Engineer: What is the target?

Analyst: A bacterial molybdenum cofactor guanylyltransferase. The site combines helices and loops, including the C-terminal tail.

Engineer: The target sequence is: MNSRRKLPVTAVILAGGRATRMGGTDKGLVELCGRPMIEHVLAALEPQVEHMVINANRNLERYAAFGRPVVTDADGAFLGPLAGLSAGLGAATTDLVLTVPCDCPLLVPDLAHRLHAAMQQQDAEIAVPFDGERLQPVFALVQRKLADSLAAYLAAGDRKIDLWFARHRLARVDFSDCPENFVNVNDPAERSALEARLMAGDPGA

The starting binder, a nanobody numbered sequentially along its chain, is: QVQLQESGGGLVQAGGSLRLSCAASGSISRITSMGWYRQAPGKQREFVAISYYSLTLYAGSVKGRFTISRDNAKNTVYLQMNSLEPEDTAVYYCNVKRGKGRYWGQGTQVTVSA

Computed backbone of the complex, before any changes:
Amino acid sequence: MNSRRKLPVTAVILAGGRATRMGGTDKGLVELCGRPMIEHVLAALEPQVEHMVINANRNLERYAAFGRPVVTDADGAFLGPLAGLSAGLGAATTDLVLTVPCDCPLLVPDLAHRLHAAMQQQDAEIAVPFDGERLQPVFALVQRKLADSLAAYLAAGDRKIDLWFARHRLARVDFSDCPENFVNVNDPAERSALEARLMAGDPGA
Amino acid sequence: QVQLQESGGGLVQAGGSLRLSCAASGSISRITSMGWYRQAPGKQREFVAISYYSLTLYAGSVKGRFTISRDNAKNTVYLQMNSLEPEDTAVYYCNVKRGKGRYWGQGTQVTVSA
């Protein structure tokens, strides 16, 4: 199980969204268990993928300190996850790119492998997890060859991720067995509750 | 059923180091957390450190001195204990969570002499 090889994939950790909702605090830099949120995401992805880049549009020096390349959106505006994916597709040298949010610190260790297997089995160009209730489009495994399709879509002024996915062969990948993969841990009460449960030896949500 | 085998305890002088190991075997698929707790004579069991997915967390009293690490291929958790002091003397217990089940090792004695 845990001896799976790293996939030839570039992961793009999406830290480029608007961060002002937490009083100007960048969600990727909020601490959980004494470490910045993005550090937990990087640690979870390290054994799964060969390359990682951080997509950020502010706090660039702080993000660079994590030891991974930092890429910005093409026009520097906070235009949603497709802009971060487009920046990642441009920076990647691998045939596959995986986007992941910076605020989901409980990533499962087989995330990339499950998406990749389904992409191959279904002959898909994009693989996206389904959590049992909805698709989770910010966790997307995407073929790099779609870079021009995405660039044209964004150049036309379009931003809707589900409409861009609909232009391509999409695999919906069942992740209903691991809902914790998709939990955002960003409000102080949620962080404190998780830390307390871990200390008690009851880490369930 | 999960079986836990702890090792690495012993007697050490203050300022010294020990490395504890806990290997899980049996029905070990999908273990989500592995951690360490300790109990000194006449005291309640207390949290030391836990590894839950990619998260790590330490008790304040050991932070900076102890390091938890995990080898998921071997289903083994380690506790590197540096700068040991007499107040670290306790039986150290491994704990593992698999699904709703929580499993404890038999404990390994750590004794730190002045």

How do we judge each substitution?

Analyst: Against the incumbent, the best design so far. All structures and outcomes here are computed, not measured.

Engineer: Do L55R and R102H strengthen predicted binding?

Analyst: No, it gets weaker, and no reliable pose emerges. In CDR2, Leu55 rests against target Leu32, His40 and Leu106, a largely nonpolar patch that may resist a charge. In CDR3, Arg102 hydrogen-bonds to the target backbone at Ala200 and Gly201. Either substitution could be responsible.

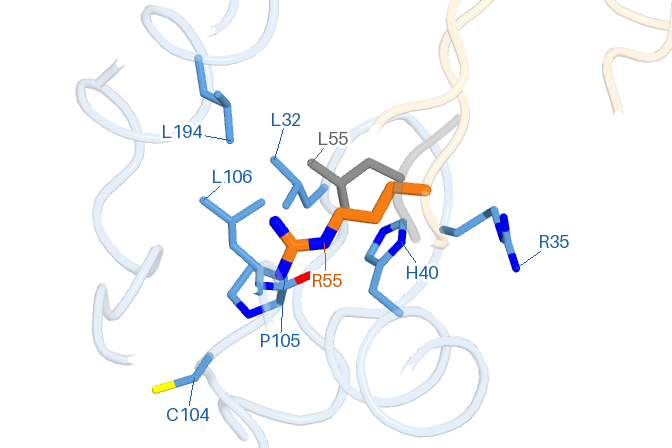
L55R overlaid on the earlier pose near target Leu32, His40 and Leu106, with old side chains gray, new ones orange and target residues blue. Throughout, dashed lines are the polar contacts of just the one model drawn; the description keeps to bonds found in a majority of the models.

Engineer: Are I50K and L55I predicted to strengthen or weaken binding?

Analyst: To weaken it, leaving the pose uncertain. Lysine puts a charge where CDR2's Ile50 meets target Leu198, while isoleucine branches closer to the backbone than Leu55 and may fit differently.

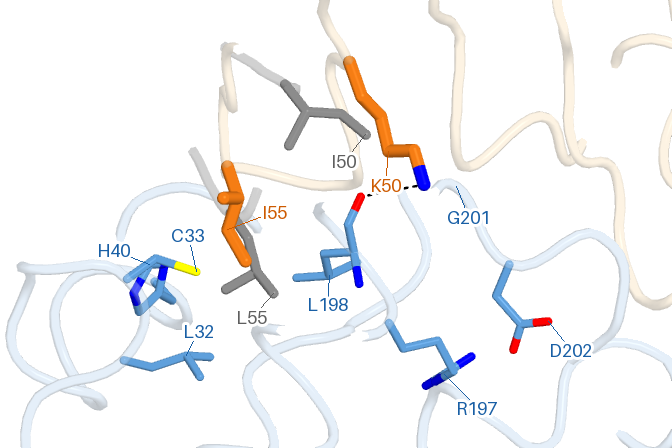
L55I and I50K near target Leu32, His40 and Leu198.

Engineer: With S29P, R30Y, T56I and R102S, is binding modelled as tighter than the incumbent's?

Analyst: Yes, and all four carry forward. In CDR1, Arg30 only grazed target Asp177, whereas Tyr30 lays its ring against Pro109 and Asp110. Binder Pro29 and Ile56 make little contact, and Ser102 gives up arginine's hydrogen bonds. Binder Leu55 also gains target Leu194. The added packing may help, but no substitution is isolated.

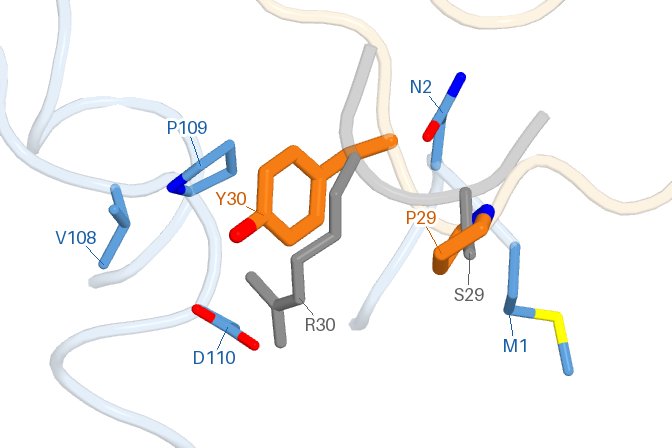
R30Y and S29P, with the old binder overlaid on the new pose, near target Pro109 and Asp110.

Engineer: Do I31S and Y53M improve predicted binding?

Analyst: No, it weakens and the pose shifts. CDR2's Tyr53 lay against target Leu106 and Leu107; methionine keeps Leu106 but trades Leu107 for Glu180, which binder Ser31 now also touches. Binder Ser54 loses hydrogen bonds to target Arg35 and His40. The rigid ring may help hold the loop in place.

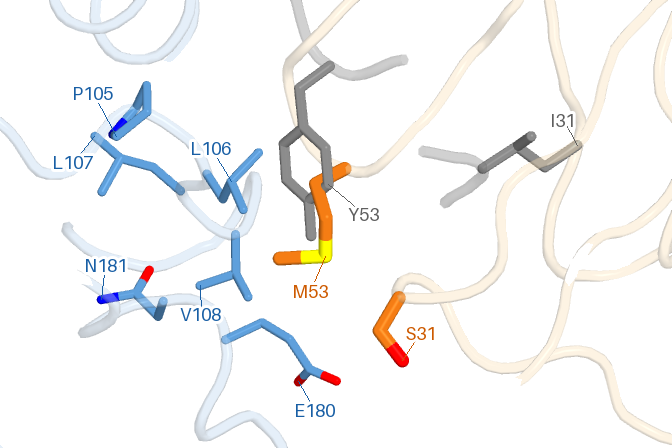
Y53M and I31S near target Leu106, Leu107 and Glu180.

Engineer: Which way do Y30E and Y52K move predicted binding?

Analyst: They weaken it, and the nanobody sits differently. CDR2's Tyr52 packed against target Leu106 and Leu198 and hydrogen-bonded to Glu180. Lysine instead forms a salt bridge with target Glu190, while binder Glu30 moves to target Arg134. These contacts apparently cannot replace those of the two rings.

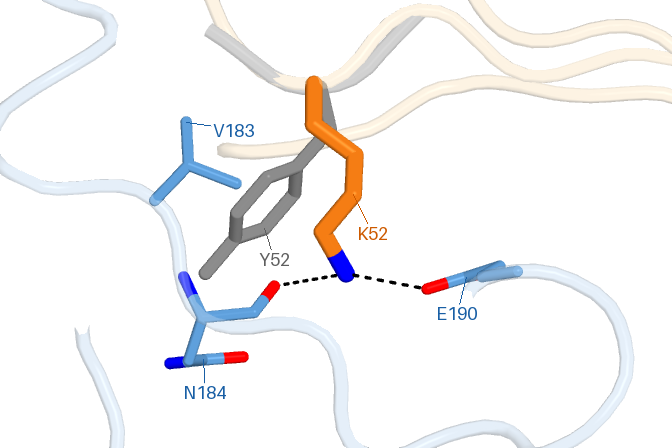
Y52K, with the old binder overlaid on the new pose, near target Val183, Asn184 and Glu190.

Engineer: Is the S54T, L55H variant expected to bind more tightly?

Analyst: No, far more weakly, with no dependable pose. Binder Ser54 hydrogen-bonds to target Arg35 and His40, where threonine's extra methyl may crowd it. Histidine brings a polar ring into Leu55's mostly nonpolar pocket.

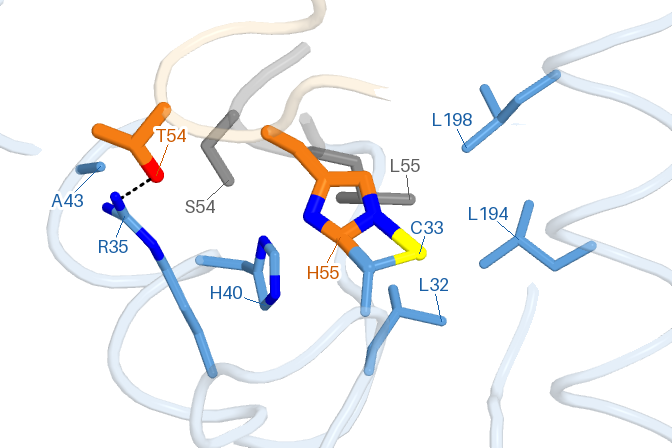
L55H and S54T near target Leu32, Arg35 and His40.

Engineer: Do Y30H and L55G strengthen predicted binding?

Analyst: No, it falls sharply, and the pose is unresolved. Histidine shrinks the ring facing target Pro109, and glycine removes the side chain filling the pocket around target Leu32, Cys33 and Leu106. A cavity there would plausibly be costly.

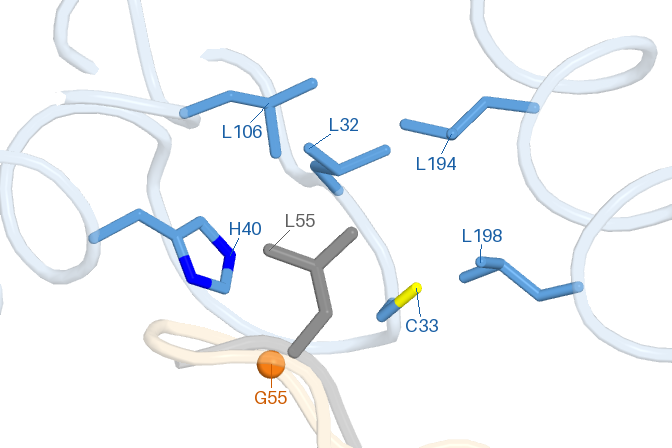
L55G overlaid on the earlier pose near target Leu32, Cys33 and Leu106.

Engineer: Are R98L and G101D predicted to strengthen or weaken binding?

Analyst: To strengthen it, so both join the incumbent. Neither CDR3 position touches the target steadily, before or after. Binder Lys97 gains contact with target Gly201, but the contacts do not really explain the improvement.

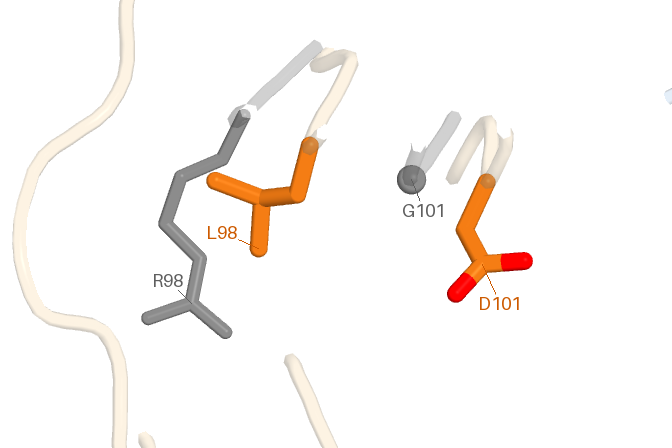
G101D and R98L, with no target residue close enough to draw.

Engineer: With P29E, Y52W, L55I and L57I, is modelled binding tighter?

Analyst: No, it is much weaker, without a trustworthy pose. Binder Pro29 had no steady contact, but tryptophan enlarges Tyr52 and removes the hydroxyl available to target Glu180. The isoleucines reshape Leu55 and Leu57, the latter lying against target Cys33, Glu195 and Met199. The cause cannot be narrowed down.

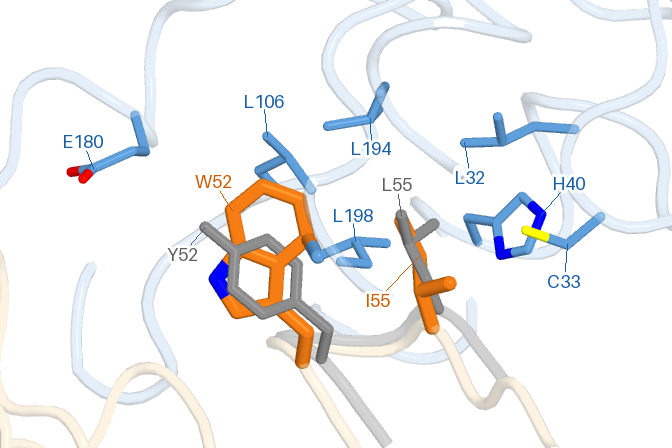
L55I and Y52W near target Leu32, Leu106 and Glu180.

Engineer: Do Y52F, Y53F, S54L and K97R improve predicted binding?

Analyst: No, it drops steeply, and no convincing pose remains. Three CDR2 hydroxyls disappear: both tyrosines bonded to target Glu180, and Ser54 to the backbone of target His40 and Pro105. Losing that network may matter, though arginine also alters Lys97 beside target Gly201.

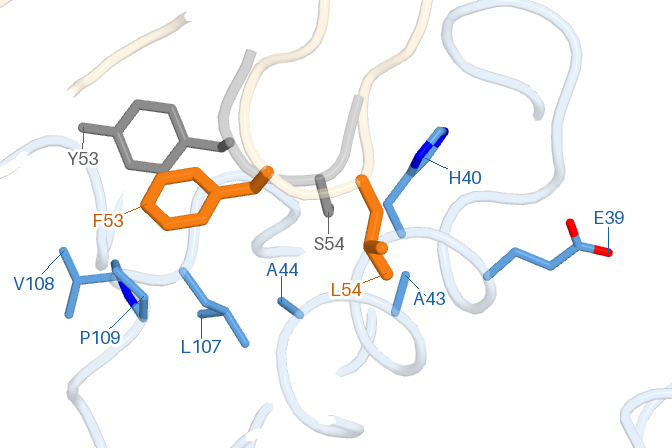
S54L and Y53F overlaid on the earlier pose near target His40, Ala44 and Leu107.

Engineer: Which way do S33A and I50V move predicted binding?

Analyst: They strengthen it greatly, and both are kept. Binder Val50 retains isoleucine's contact with target Leu198, which CDR1's Ala33 now brushes. Framework Tyr37 gains hydrogen bonds to the target backbone at Met199 and Ala200. The smaller side chains may let that stretch settle closer.

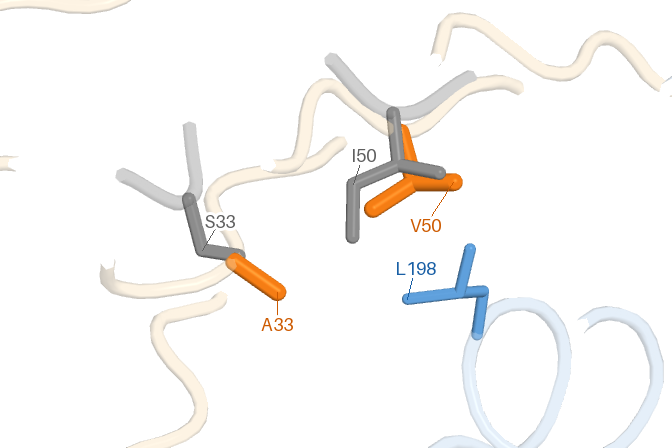
I50V and S33A beside target Leu198.

Engineer: Is the Y52R, S54A variant expected to bind more tightly?

Analyst: No, far more weakly. Arg52 forms a salt bridge with target Glu180 but lacks tyrosine's contact with Leu194. Ala54 loses serine's hydrogen bonds to target His40 and Pro105, and binder Leu55 slips off target His40 and Leu106. The charge pairing seemingly cannot compensate.

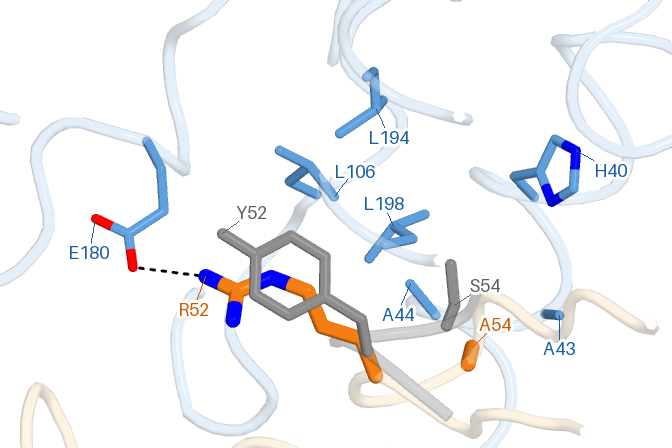
Y52R and S54A near target His40, Leu106 and Glu180.

Engineer: Do S54A and G99S strengthen predicted binding?

Analyst: No, it weakens. Ala54 touches target Ala43 and Ala44 but makes none of serine's hydrogen bonds, and binder Tyr53 and Leu55 both leave target Leu106. CDR3's Gly99 only skimmed target Pro203, and serine has no steady contact. That points to the missing hydroxyl at 54, without isolating it.

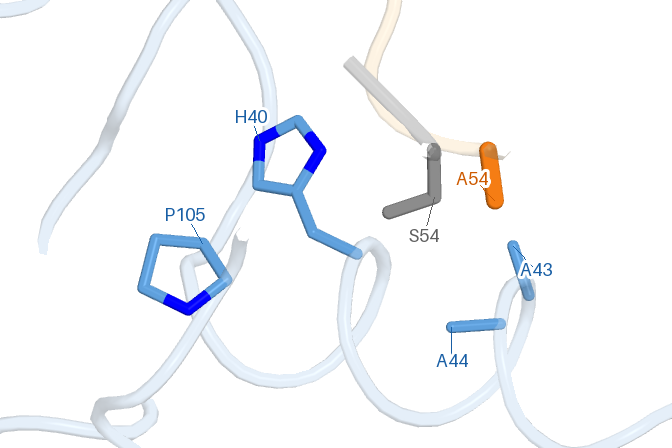
S54A near target His40, Ala43, Ala44 and Pro105.

Engineer: Are V50F, L57D, N95D and G99K predicted to strengthen or weaken binding?

Analyst: To weaken it severely, with no credible pose. Phenylalanine may crowd target Leu198, and Asp57 replaces leucine's packing with a negative charge near target Glu195. Binder Asn95 and Gly99 had only marginal contacts with the target's tail.

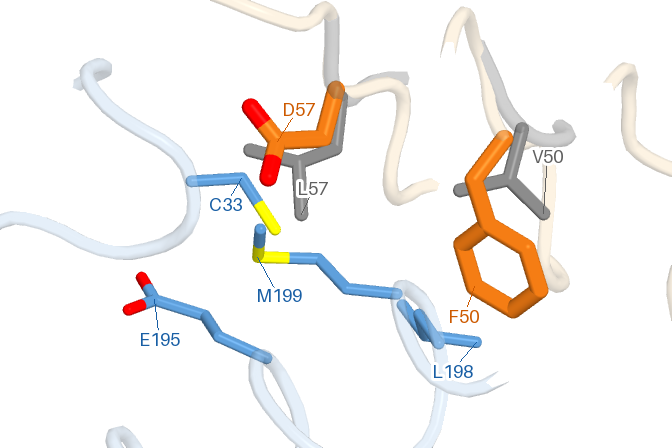
L57D and V50F overlaid on the earlier pose near target Glu195, Leu198 and Met199.

Engineer: With S54A, L55I, L57K and K97R, is modelled binding tighter?

Analyst: No, it is much weaker. Ala54 again loses the hydrogen bonds. Ile55 picks up target Pro105 and Leu198 but loses Leu32, Leu106 and Leu194, and Lys57 loses target Glu195. Arg97 adds a bond to target Arg197's backbone, apparently too little to offset the disrupted CDR2.

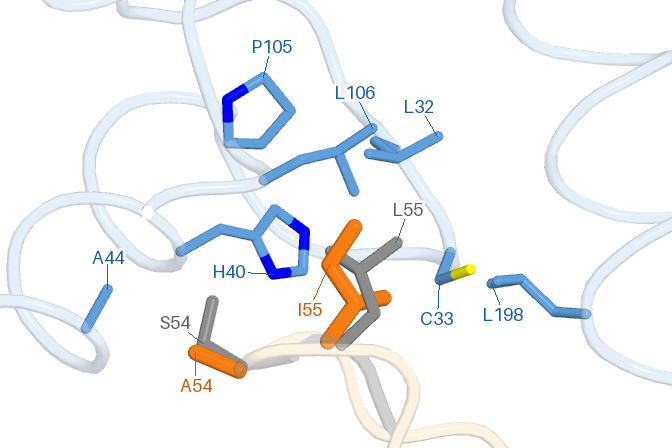
L55I and S54A near target Leu32, His40 and Leu106.

Engineer: Which design is best overall?

Analyst: The incumbent from the S33A and I50V step, which also carries S29P, R30Y, T56I, R98L, G101D and R102S. Its interface is confidently modelled, and its predicted binding is far better than the start's.

Its sequence is: QVQLQESGGGLVQAGGSLRLSCAASGSIPYITAMGWYRQAPGKQREFVAVSYYSLILYAGSVKGRFTISRDNAKNTVYLQMNSLEPEDTAVYYCNVKLGKDSYWGQGTQVTVSA

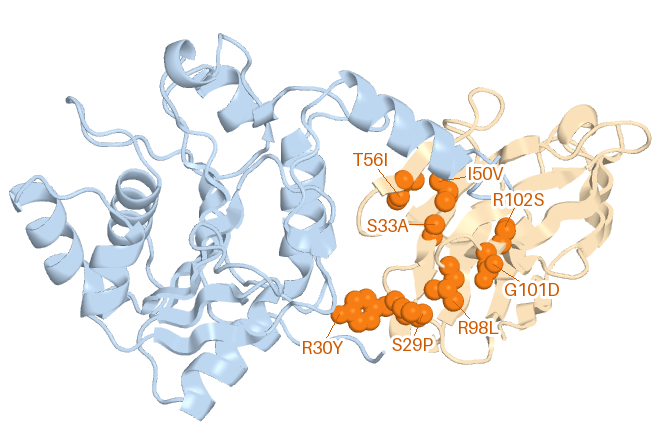
The final complex, target pale blue and binder pale orange, with side chains that differ from the start as orange spheres.

Engineer: What does this target want from a binder?

Analyst: The predictions favor a CDR2 that combines nonpolar packing with hydroxyl groups. Binder Leu55 fills the pocket of target Leu32, Cys33, His40, Leu106 and Leu194, and Leu57 covers target Met199. Binder Tyr52 and Tyr53 pack against target Leu106 and bond to Glu180, while the small Ser54 bonds to the target backbone at His40 and Pro105.

Around that core, they favor binder Tyr30 against target Pro109, compact Ala33 and Val50 near target Leu198, and Tyr37 and Lys97 bonding to the backbone of the target's tail.

They disfavor charges at binder positions 50, 52, 55 and 57, and extra bulk at 50 or 54. Every variant replacing Ser54 or Leu55 fares worse, even with similar side chains. Since substitutions always came in groups, these position-by-position preferences remain inferences.